# A nanobody on the helical face of ModE

The nanobody covered a helical, highly charged surface of ModE, a DNA-binding transcriptional regulator from an unclassified actinomycete. Along one helix, glutamates, arginines and an aspartate surrounded a small alanine, and a neighboring helix added more charged side chains at the edge.

Target sequence: MPAGPAVGSVLPGHRVWLHADGVRMFGPGTHGLLRHVEETGSLQTAARLMRMSYSKAWHLLRETEEHLGLVLVERHVGGVAGGGTSLTPAGRDLLRRFERFTAEVETAMHDAFKAAFGDWQEAVERPGGSPGPSREAAP

Starting nanobody: QVQLQESGGGLVQAGGSLRLSCAASGSTSSIAGMGWYRQAPGKQREFVAISYITFTSYAGSVKGRFTISRDNAKNTVYLQMNSLEPEDTAVYYCNVFKRLREYWGQGTQVTVSA

Folding the sequences together gives this model.
């Protein structure tokens, strides 16, 4: 459908990342790389899907591993499926935890948005109307 | 607080299809994710697929063959499994995340014969 949403279709947005001492440790970029490595078995393909160079993808992962003190990926040279890259157990665990964390934040954010803006959205969409105190249903 | 009921498992020949379902009941508001893990005999439990509100994720071994979907009105997640292989034989467990708590079903057996 065309752009130009009504107020009733307004949704909250967010970005989530992990940091320590002001240093970004893990976020949307590293999440995307690990997810694509898991799906494709290739850091080169993952980098392409993230629209970054292989060199940049490699450096980003190495920096993340150094900051976390974890090995997240392992390289395979000439294995059963040829050379490639796979997640370590720690990498798979981090990926699952970050996805769960992000999903829980998303759910909490939508709940908070509904509580804070639900009546606002209805009032703004009704010409001349304002929400009254009784708009909230009594338990 | 959340009760999970899996169904849809069974015996199927290689190349066949099955559809698993998992219905959540009880305190089901604010479910963040619903998904599937599986465990073959003698192996560790492994991730299969999960449906979050804003995205889905698949294990590499099942991408393109399995499709996860979610009916939020019924608090039910489905796993459509196509092009099944003997290596897909496992107990499949429903997995639900709600408010930092994790819930697991009792599992449904899927057996794929050669």
């Amino acid at each position: 459908m065309p752009a130009g949403p009504a107020v009733g279709s307004v949704l909250p947005g967010h970005r989530v990342w992990l940091h320590a001492d002001g240093v970004r440790m893990f976020g949307p970029g590293t999440h995307g790389l690990l997810r694509h490595v898991e799906e494709t078995g290739s850091l080169q393909t993952a980098a392409r899907l993230m629209r970054m160079s292989y060199s940049k993808a490699w450096h980003l992962l190495r920096e993340t591993e150094e900051h976390l003190g974890l090995v997240l990926v392992e390289r395979h040279v000439g294995g059963v499926a040829g050379g490639g890259t796979s997640l370590t157990p720690a990498g798979r665990d981090l990926l699952r935890r970050f996805e769960r964390f992000t999903a829980e934040v998303e759910t909490a954010m939508h709940d908070a948005f509904k509580a804070a803006f639900g009546d606002w959205q209805e009032a703004v969409e009704r010409p001349g109307g304002s929400p009254g105190p009784s708009r909230e249903a009594a338990p | 607080q959340v009760q999970l009921q899996e169904s849809g498992g069974g015996l199927v020949q290689a190349g066949g299809s099955l559809r698993l379902s998992c219905a959540a009941s009880g305190s089901t508001s604010s479910i963040a994710g619903m998904g599937w893990y599986r465990q073959a005999p003698g192996k560790q439990r492994e991730f299969v697929a999960i449906s979050y509100i804003t995205f889905t994720s698949y294990a590499g071994s099942v991408k393109g063959r399995f499709t996860i979907s979610r009916d939020n009105a019924k608090n039910t997640v489905y796993l459509q499994m196509n092009s099944l292989e003997p290596e897909d034989t496992a107990v499949y467990y429903c997995n639900v995340f709600k408010r930092l708590r994790e819930y697991w079903g009792q599992g449904t057996q899927v057996t794929v014969s050669a």

Residues are numbered sequentially along each chain, not by an antibody scheme. Every structure and every effect on binding described here was predicted by computation, and none was measured.

In the starting model, the binder's CDR2 laid Tyr52 across target Glu99, Arg100 and Ala103, while CDR3 met target Arg100 and Glu104. From CDR1, Ser30 hydrogen-bonded to target Asp111. Each round mutated the incumbent, the best design up to that point, and was compared with it. Mutations always refer to the binder.

## Round 1: Ser30Arg/Thr54Ile/Phe97Asn/Leu100His

This set ranked lower than the starting design, which was kept. It replaced the serine bonded to target Asp111, along with side chains resting against target Glu106, Arg100 and Glu104. The variant could not be placed reliably, so no single mutation could be blamed.

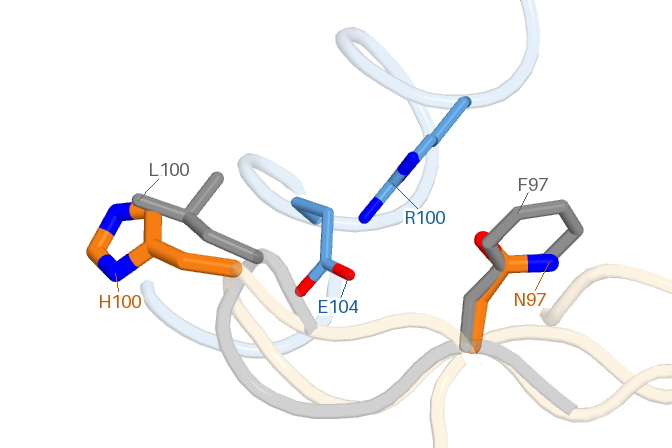
Leu100His and Phe97Asn are overlaid on the earlier pose near target Arg100 and Glu104, with old side chains gray, new ones orange and target residues blue. Here and below, any dashes link polar atoms that lie close in one sampled model; the text counts only contacts that most of the models share.

## Round 2: Thr54Ser/Thr56Pro/Arg99Lys/Leu100Met

These mutations were computed to be favorable and were carried forward. In CDR2, Ser54 hydrogen-bonded to target Glu106, where threonine had only rested, and Pro56 grazed target Arg35. The unchanged Tyr52 gained a hydrogen bond to the target's Arg100 backbone.

In CDR3, Met100 preserved leucine's backbone bonds to target Arg100 and Glu104. Lys99 gave up arginine's salt bridge to target Asp111 and its backbone bond to Glu104. The new CDR2 bonds may have outweighed those losses.

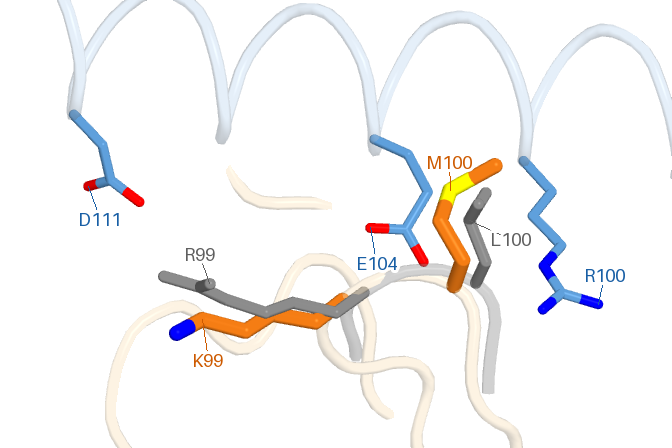
Leu100Met and Arg99Lys are shown with target Arg100, Glu104 and Asp111.

## Round 3: Tyr52Ile/Phe97Ala

The pair ranked far lower and was dropped. Both binder rings had lain against target Arg100, and without them no dependable pose emerged. Flat rings suit arginine's long, flat-ended side chain, which smaller aliphatic groups probably covered less well.

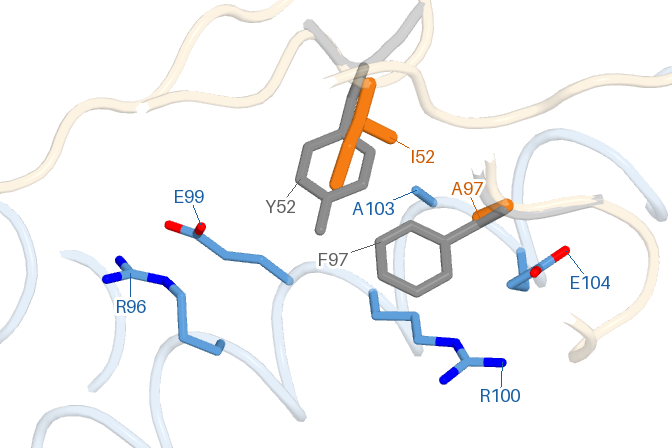
Tyr52Ile and Phe97Ala are overlaid on the earlier pose beside target Arg96, Glu99, Arg100, Ala103 and Glu104.

## Round 4: Phe97Val/Met100Leu/Arg101Lys/Glu102Gln

The incumbent stayed, as this CDR3 variant ranked lower. Val97 still met target Arg100 and also reached Glu104. However, neutral Gln102 lost glutamate's salt bridge to target Arg100, Leu100 lacked the backbone bond to that residue, and Lys101 lost arginine's faint contacts. The cost could not be divided among them.

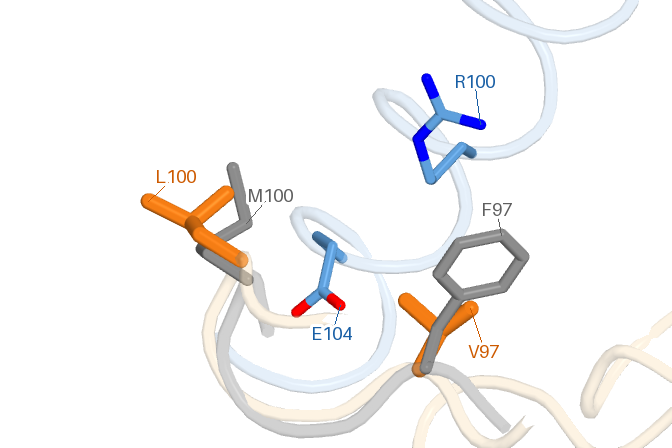
Met100Leu and Phe97Val appear with target Arg100 and Glu104.

## Round 5: Tyr58Trp/Phe97Trp

The two tryptophans were computed to be strongly unfavorable and were discarded. Binder Tyr58 had only brushed target Glu38, whereas Phe97 had sat against target Arg100. The larger rings may have been hard to accommodate, but the pose was too uncertain to show it.

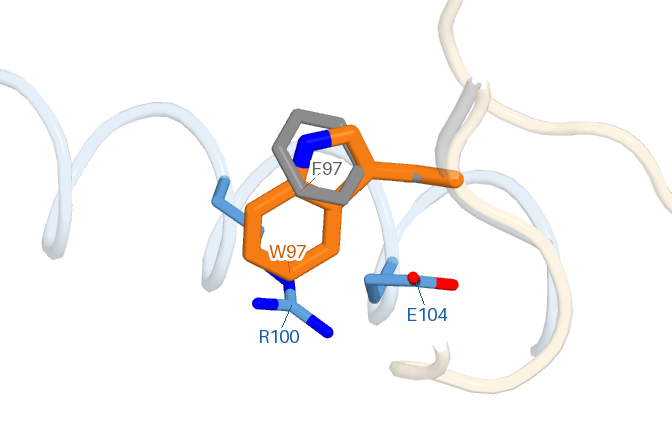
Phe97Trp is overlaid on the earlier pose near target Arg100 and Glu104.

## Round 6: Ile53Pro/Phe97Tyr

This variant ranked higher and became the incumbent. Tyr97 lay against target Arg100 as phenylalanine had, while position 53 traded a light touch on target Thr107 for one on Glu106. Proline may have stiffened CDR2, or the added hydroxyl may have suited the polar surroundings. The contacts did not settle it.

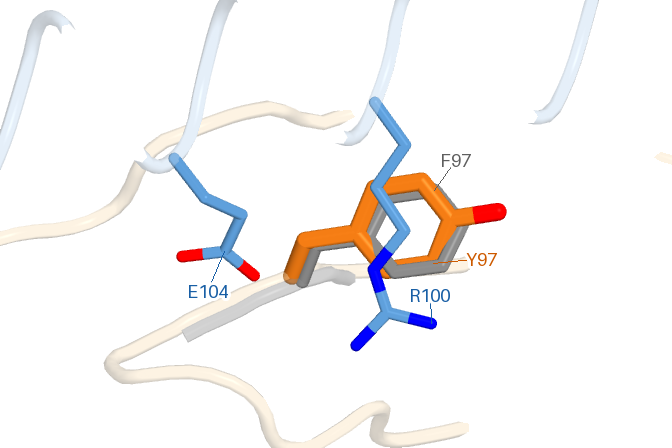
Phe97Tyr is shown beside target Arg100 and Glu104.

## Round 7: Ser30Tyr/Tyr97Pro

A far lower ranking ruled out this pair, and its placement was uncertain. A bulky ring replaced the small serine bonded to target Asp111. Proline removed the ring lying on target Arg100 and may also have distorted the base of CDR3.

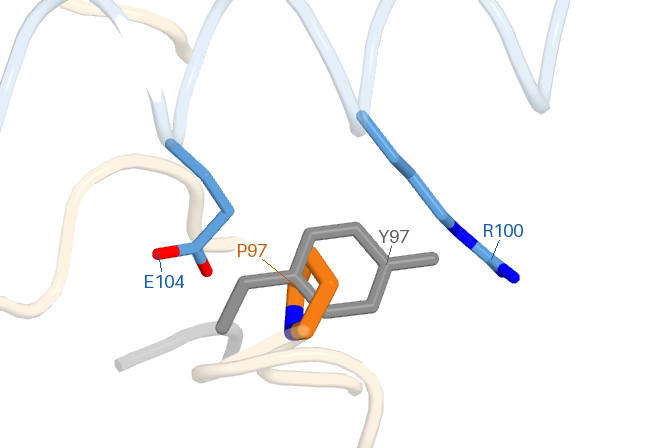
Tyr97Pro is shown with target Arg100 and Glu104.

## Round 8: Tyr52Phe/Pro56Met

These changes were computed to be very unfavorable, leaving the incumbent in place. Phenylalanine lacks the hydroxyl that presumably bonded to the target's Arg100 backbone, and methionine replaced a rigid proline near target Arg35. With no trustworthy pose, either remained a possible cause.

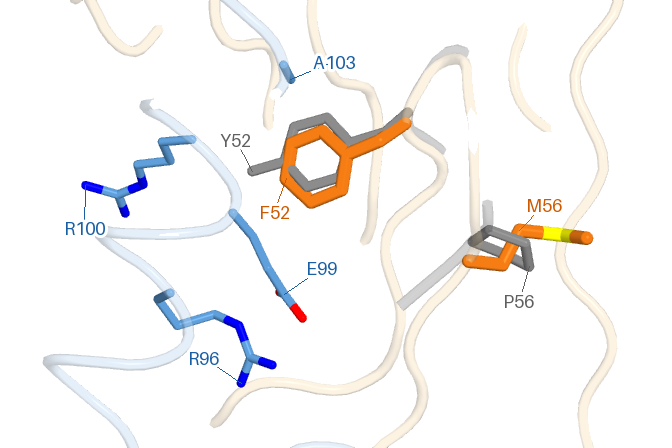
Tyr52Phe and Pro56Met appear with target Arg96, Glu99, Arg100 and Ala103.

## Round 9: Ile31Val/Tyr52Val/Ala59Val/Tyr97Phe

The combination ranked far lower and was set aside. Val52 reached only target Ala103, abandoning Glu99 and Arg100. Binder Ser54 lost its bond to target Glu106, and Phe55 left target Glu99. Val31 and Val59 remained marginal, while Phe97 touched target Arg100 and Ala103. New contacts, including those from binder Phe47 and Gly60 to target Glu38, apparently could not offset the loosened CDR2.

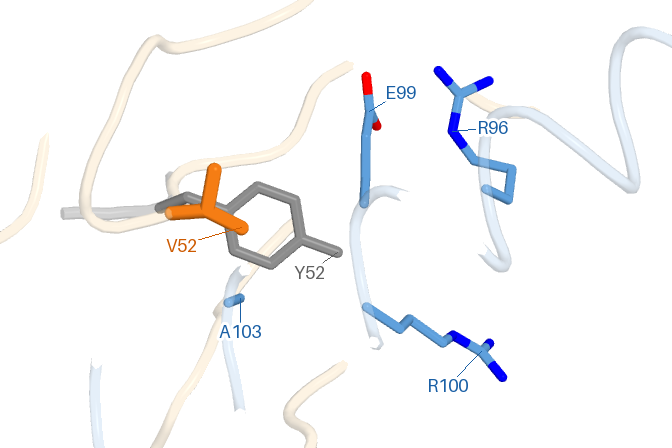
Tyr52Val is shown against target Arg96, Glu99, Arg100 and Ala103.

## Round 10: Lys98Arg

On its own, Lys98Arg was computed to be favorable, and it joined the incumbent. Both side chains only skimmed target Glu104, and binder Met100 even lost its backbone bond to target Arg100. The contacts did not explain the gain, though an effect on CDR3 conformation was possible.

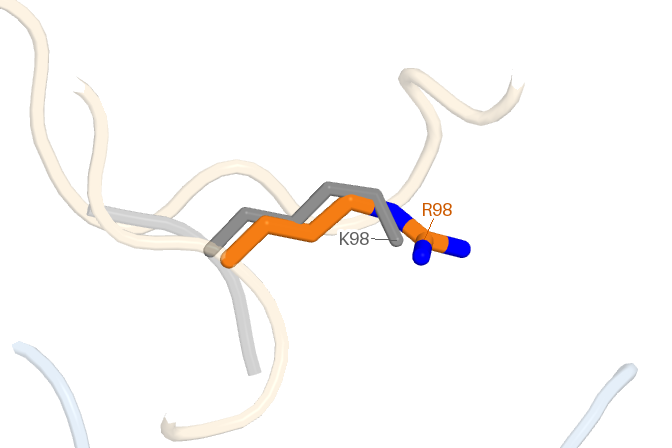
Lys98Arg is shown with no target residue close enough to draw.

## Round 11: Arg98Ser

Serine at the same position ranked lower, so arginine stayed. The faint contact with target Glu104 persisted. Losing a positive charge near an acidic surface might have mattered, but charge alone could not explain why arginine had also outranked lysine.

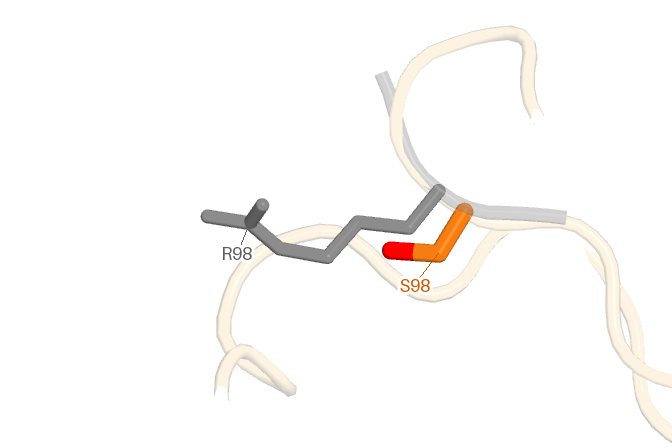
Arg98Ser is shown with no target residue within drawing range.

## Round 12: Tyr52Phe

Taken alone, this mutation was computed to be unfavorable and was not kept. The ring still covered target Glu99, Arg100 and Ala103, and binder Phe55 gained contact with target Arg35, but the hydrogen bond to the target's Arg100 backbone disappeared. Since only a hydroxyl had been removed, that bond was the likeliest source of tyrosine's advantage.

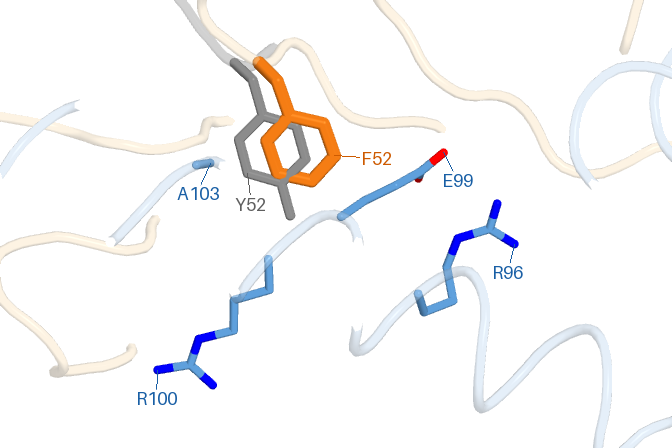
Tyr52Phe appears with target Arg96, Glu99, Arg100 and Ala103.

## Round 13: Tyr52Phe/Arg98Lys/Met100Leu/Glu102Gln

This set ranked far below the incumbent and was rejected. It gave no reliable binding geometry. Removing the Tyr52 hydroxyl and reverting Arg98 both went against earlier single-mutation results, and their costs may have added up. The share of Leu100 and Gln102, near target Glu104 and Arg100 respectively in the incumbent's pose, was unknown.

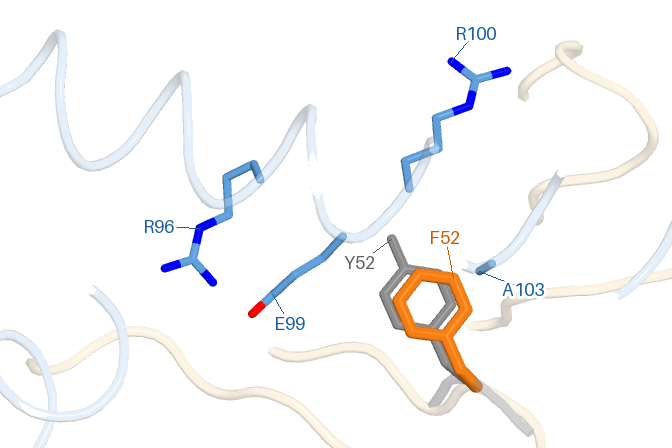
Tyr52Phe is overlaid on the earlier pose by target Arg96, Glu99, Arg100 and Ala103.

## Round 14: Ser57Thr/Tyr97Val/Lys99Arg/Met100Leu

The variant was computed to be markedly unfavorable and was dropped. Yet Thr57 kept serine's hydrogen bond to target Glu99, Arg99 restored the salt bridge to target Asp111, and Val97 and Leu100 both lay against target Glu104. These richer contacts did not account for the result. Valine may have covered target Arg100 less well than a ring, as was also possible in round 4.

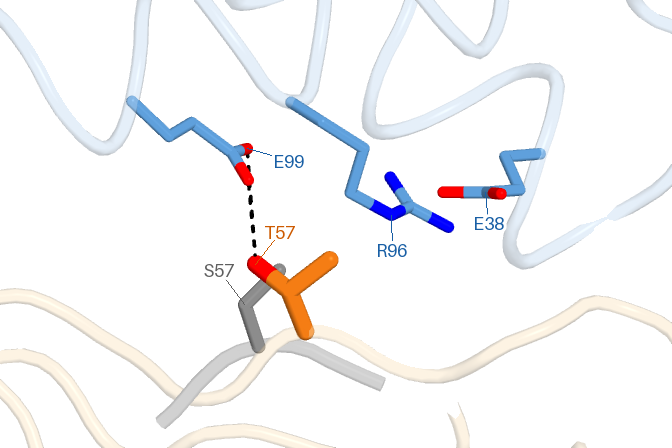
Ser57Thr is shown with target Glu38, Arg96 and Glu99.

## Round 15: Tyr52His/Ser54Asn/Phe55Trp/Arg101His

Ranking far lower, these mutations were not adopted. His52 retained target Glu99 and Ala103 but lost Arg100, and Asn54 no longer bonded to target Glu106. Trp55 left target Glu99 for His31 and Arg35, while His101 stayed peripheral. Binder Met100 regained its backbone bond to target Arg100, but CDR2's weakened hold on the main helix probably mattered more.

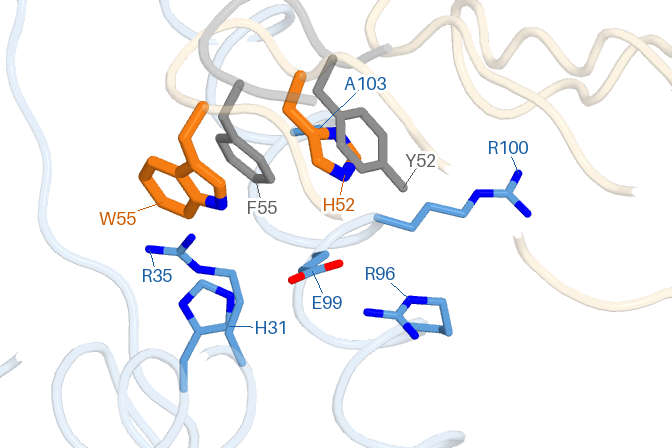
Tyr52His and Phe55Trp appear with target His31, Arg35, Arg96, Glu99, Arg100 and Ala103.

## Round 16: Ser30Ala/Ser54Glu/Tyr58Glu/Tyr97Arg

This combination was computed to be highly unfavorable, and the incumbent stood. Ala30 removed the hydroxyl near target Asp111. In the earlier pose, Glu54, Glu58 and Arg97 would have faced target Glu106, Glu38 and Arg100, respectively. Like-charge repulsion was thus plausible, though no credible pose was available to confirm it.

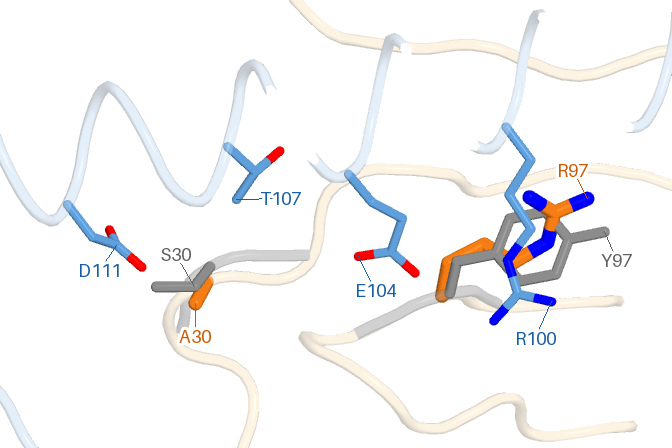
Tyr97Arg and Ser30Ala are overlaid on the earlier pose with target Arg100, Glu104, Thr107 and Asp111.

## Round 17: Tyr58Asp/Tyr97His

The pair ranked much lower and was discarded. Asp58 formed a salt bridge with target Arg35 but also came close to the like-charged Glu38, while His97 stayed against target Arg100. The binder shifted, breaking the bonds from its Tyr52 to the target's Arg100 backbone and from its Ser57 to target Glu99. The new ion pair may have come at their expense.

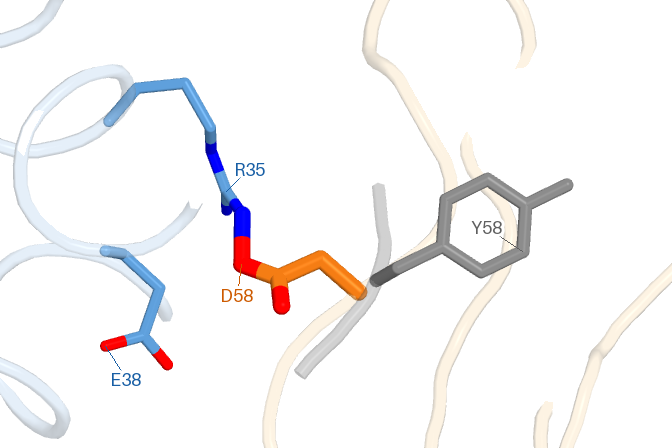
Tyr58Asp is shown between target Arg35 and Glu38.

## Round 18: Tyr52Trp/Ser57Arg

These substitutions were computed to be strongly unfavorable and were not retained. Arg57 replaced serine's hydrogen bond with salt bridges to target Glu38 and Glu99, and also met Arg35 and Leu95. Trp52 covered the same target residues as tyrosine but bonded to Glu99 instead of the Arg100 backbone. That lost bond fitted the other position 52 results, although arginine's bulk could also have contributed.

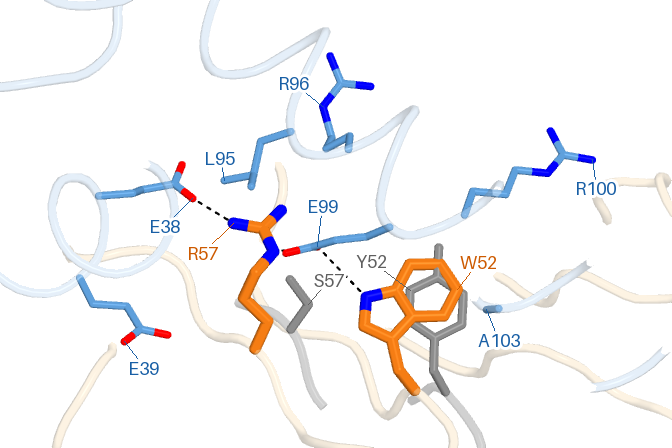
Tyr52Trp and Ser57Arg appear with target Glu38, Glu39, Leu95, Arg96, Glu99, Arg100 and Ala103.

## The resulting design

The best design came from round 10 and carried Ile53Pro/Thr54Ser/Thr56Pro/Phe97Tyr/Lys98Arg/Arg99Lys/Leu100Met. It ranked far higher than the start, with moderate confidence in its predicted interface.

Final nanobody: QVQLQESGGGLVQAGGSLRLSCAASGSTSSIAGMGWYRQAPGKQREFVAISYPSFPSYAGSVKGRFTISRDNAKNTVYLQMNSLEPEDTAVYYCNVYRKMREYWGQGTQVTVSA

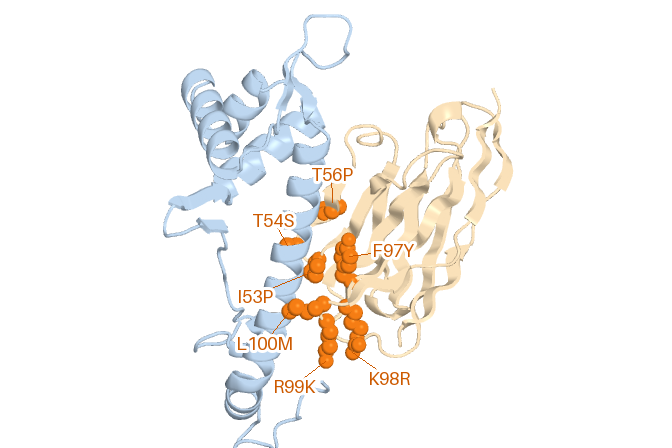
The whole complex is shown with the target pale blue, the binder pale orange and the changed side chains as orange spheres.

## What this surface asks of a binder

The predictions favored tyrosine at binder position 52, spanning target Glu99, Arg100 and Ala103 and bonding to the Arg100 backbone. Every replacement ranked lower, though only phenylalanine was tested alone. The leading designs also set tyrosine or phenylalanine against target Arg100 from position 97, with tyrosine in the best, but that position was never changed in isolation.

Around those rings, the best model used small hydroxyl side chains for the acidic residues: binder Ser30 for target Asp111, Ser54 for Glu106 and Ser57 for Glu99. Binder Phe47 and Phe55 lay against target Arg96 and Glu99, while Ala32 and the Met100 backbone met target Glu104. Arginine was preferred at binder position 98, for reasons the contacts left open.

The predictions argued against variants that removed either central ring, introduced tryptophan at the interface or put like charges face to face. Added salt bridges did not rescue any variant, so on this charged surface the computed ranking favored preserving the tyrosine and serine hydrogen bonds over gaining ion pairs.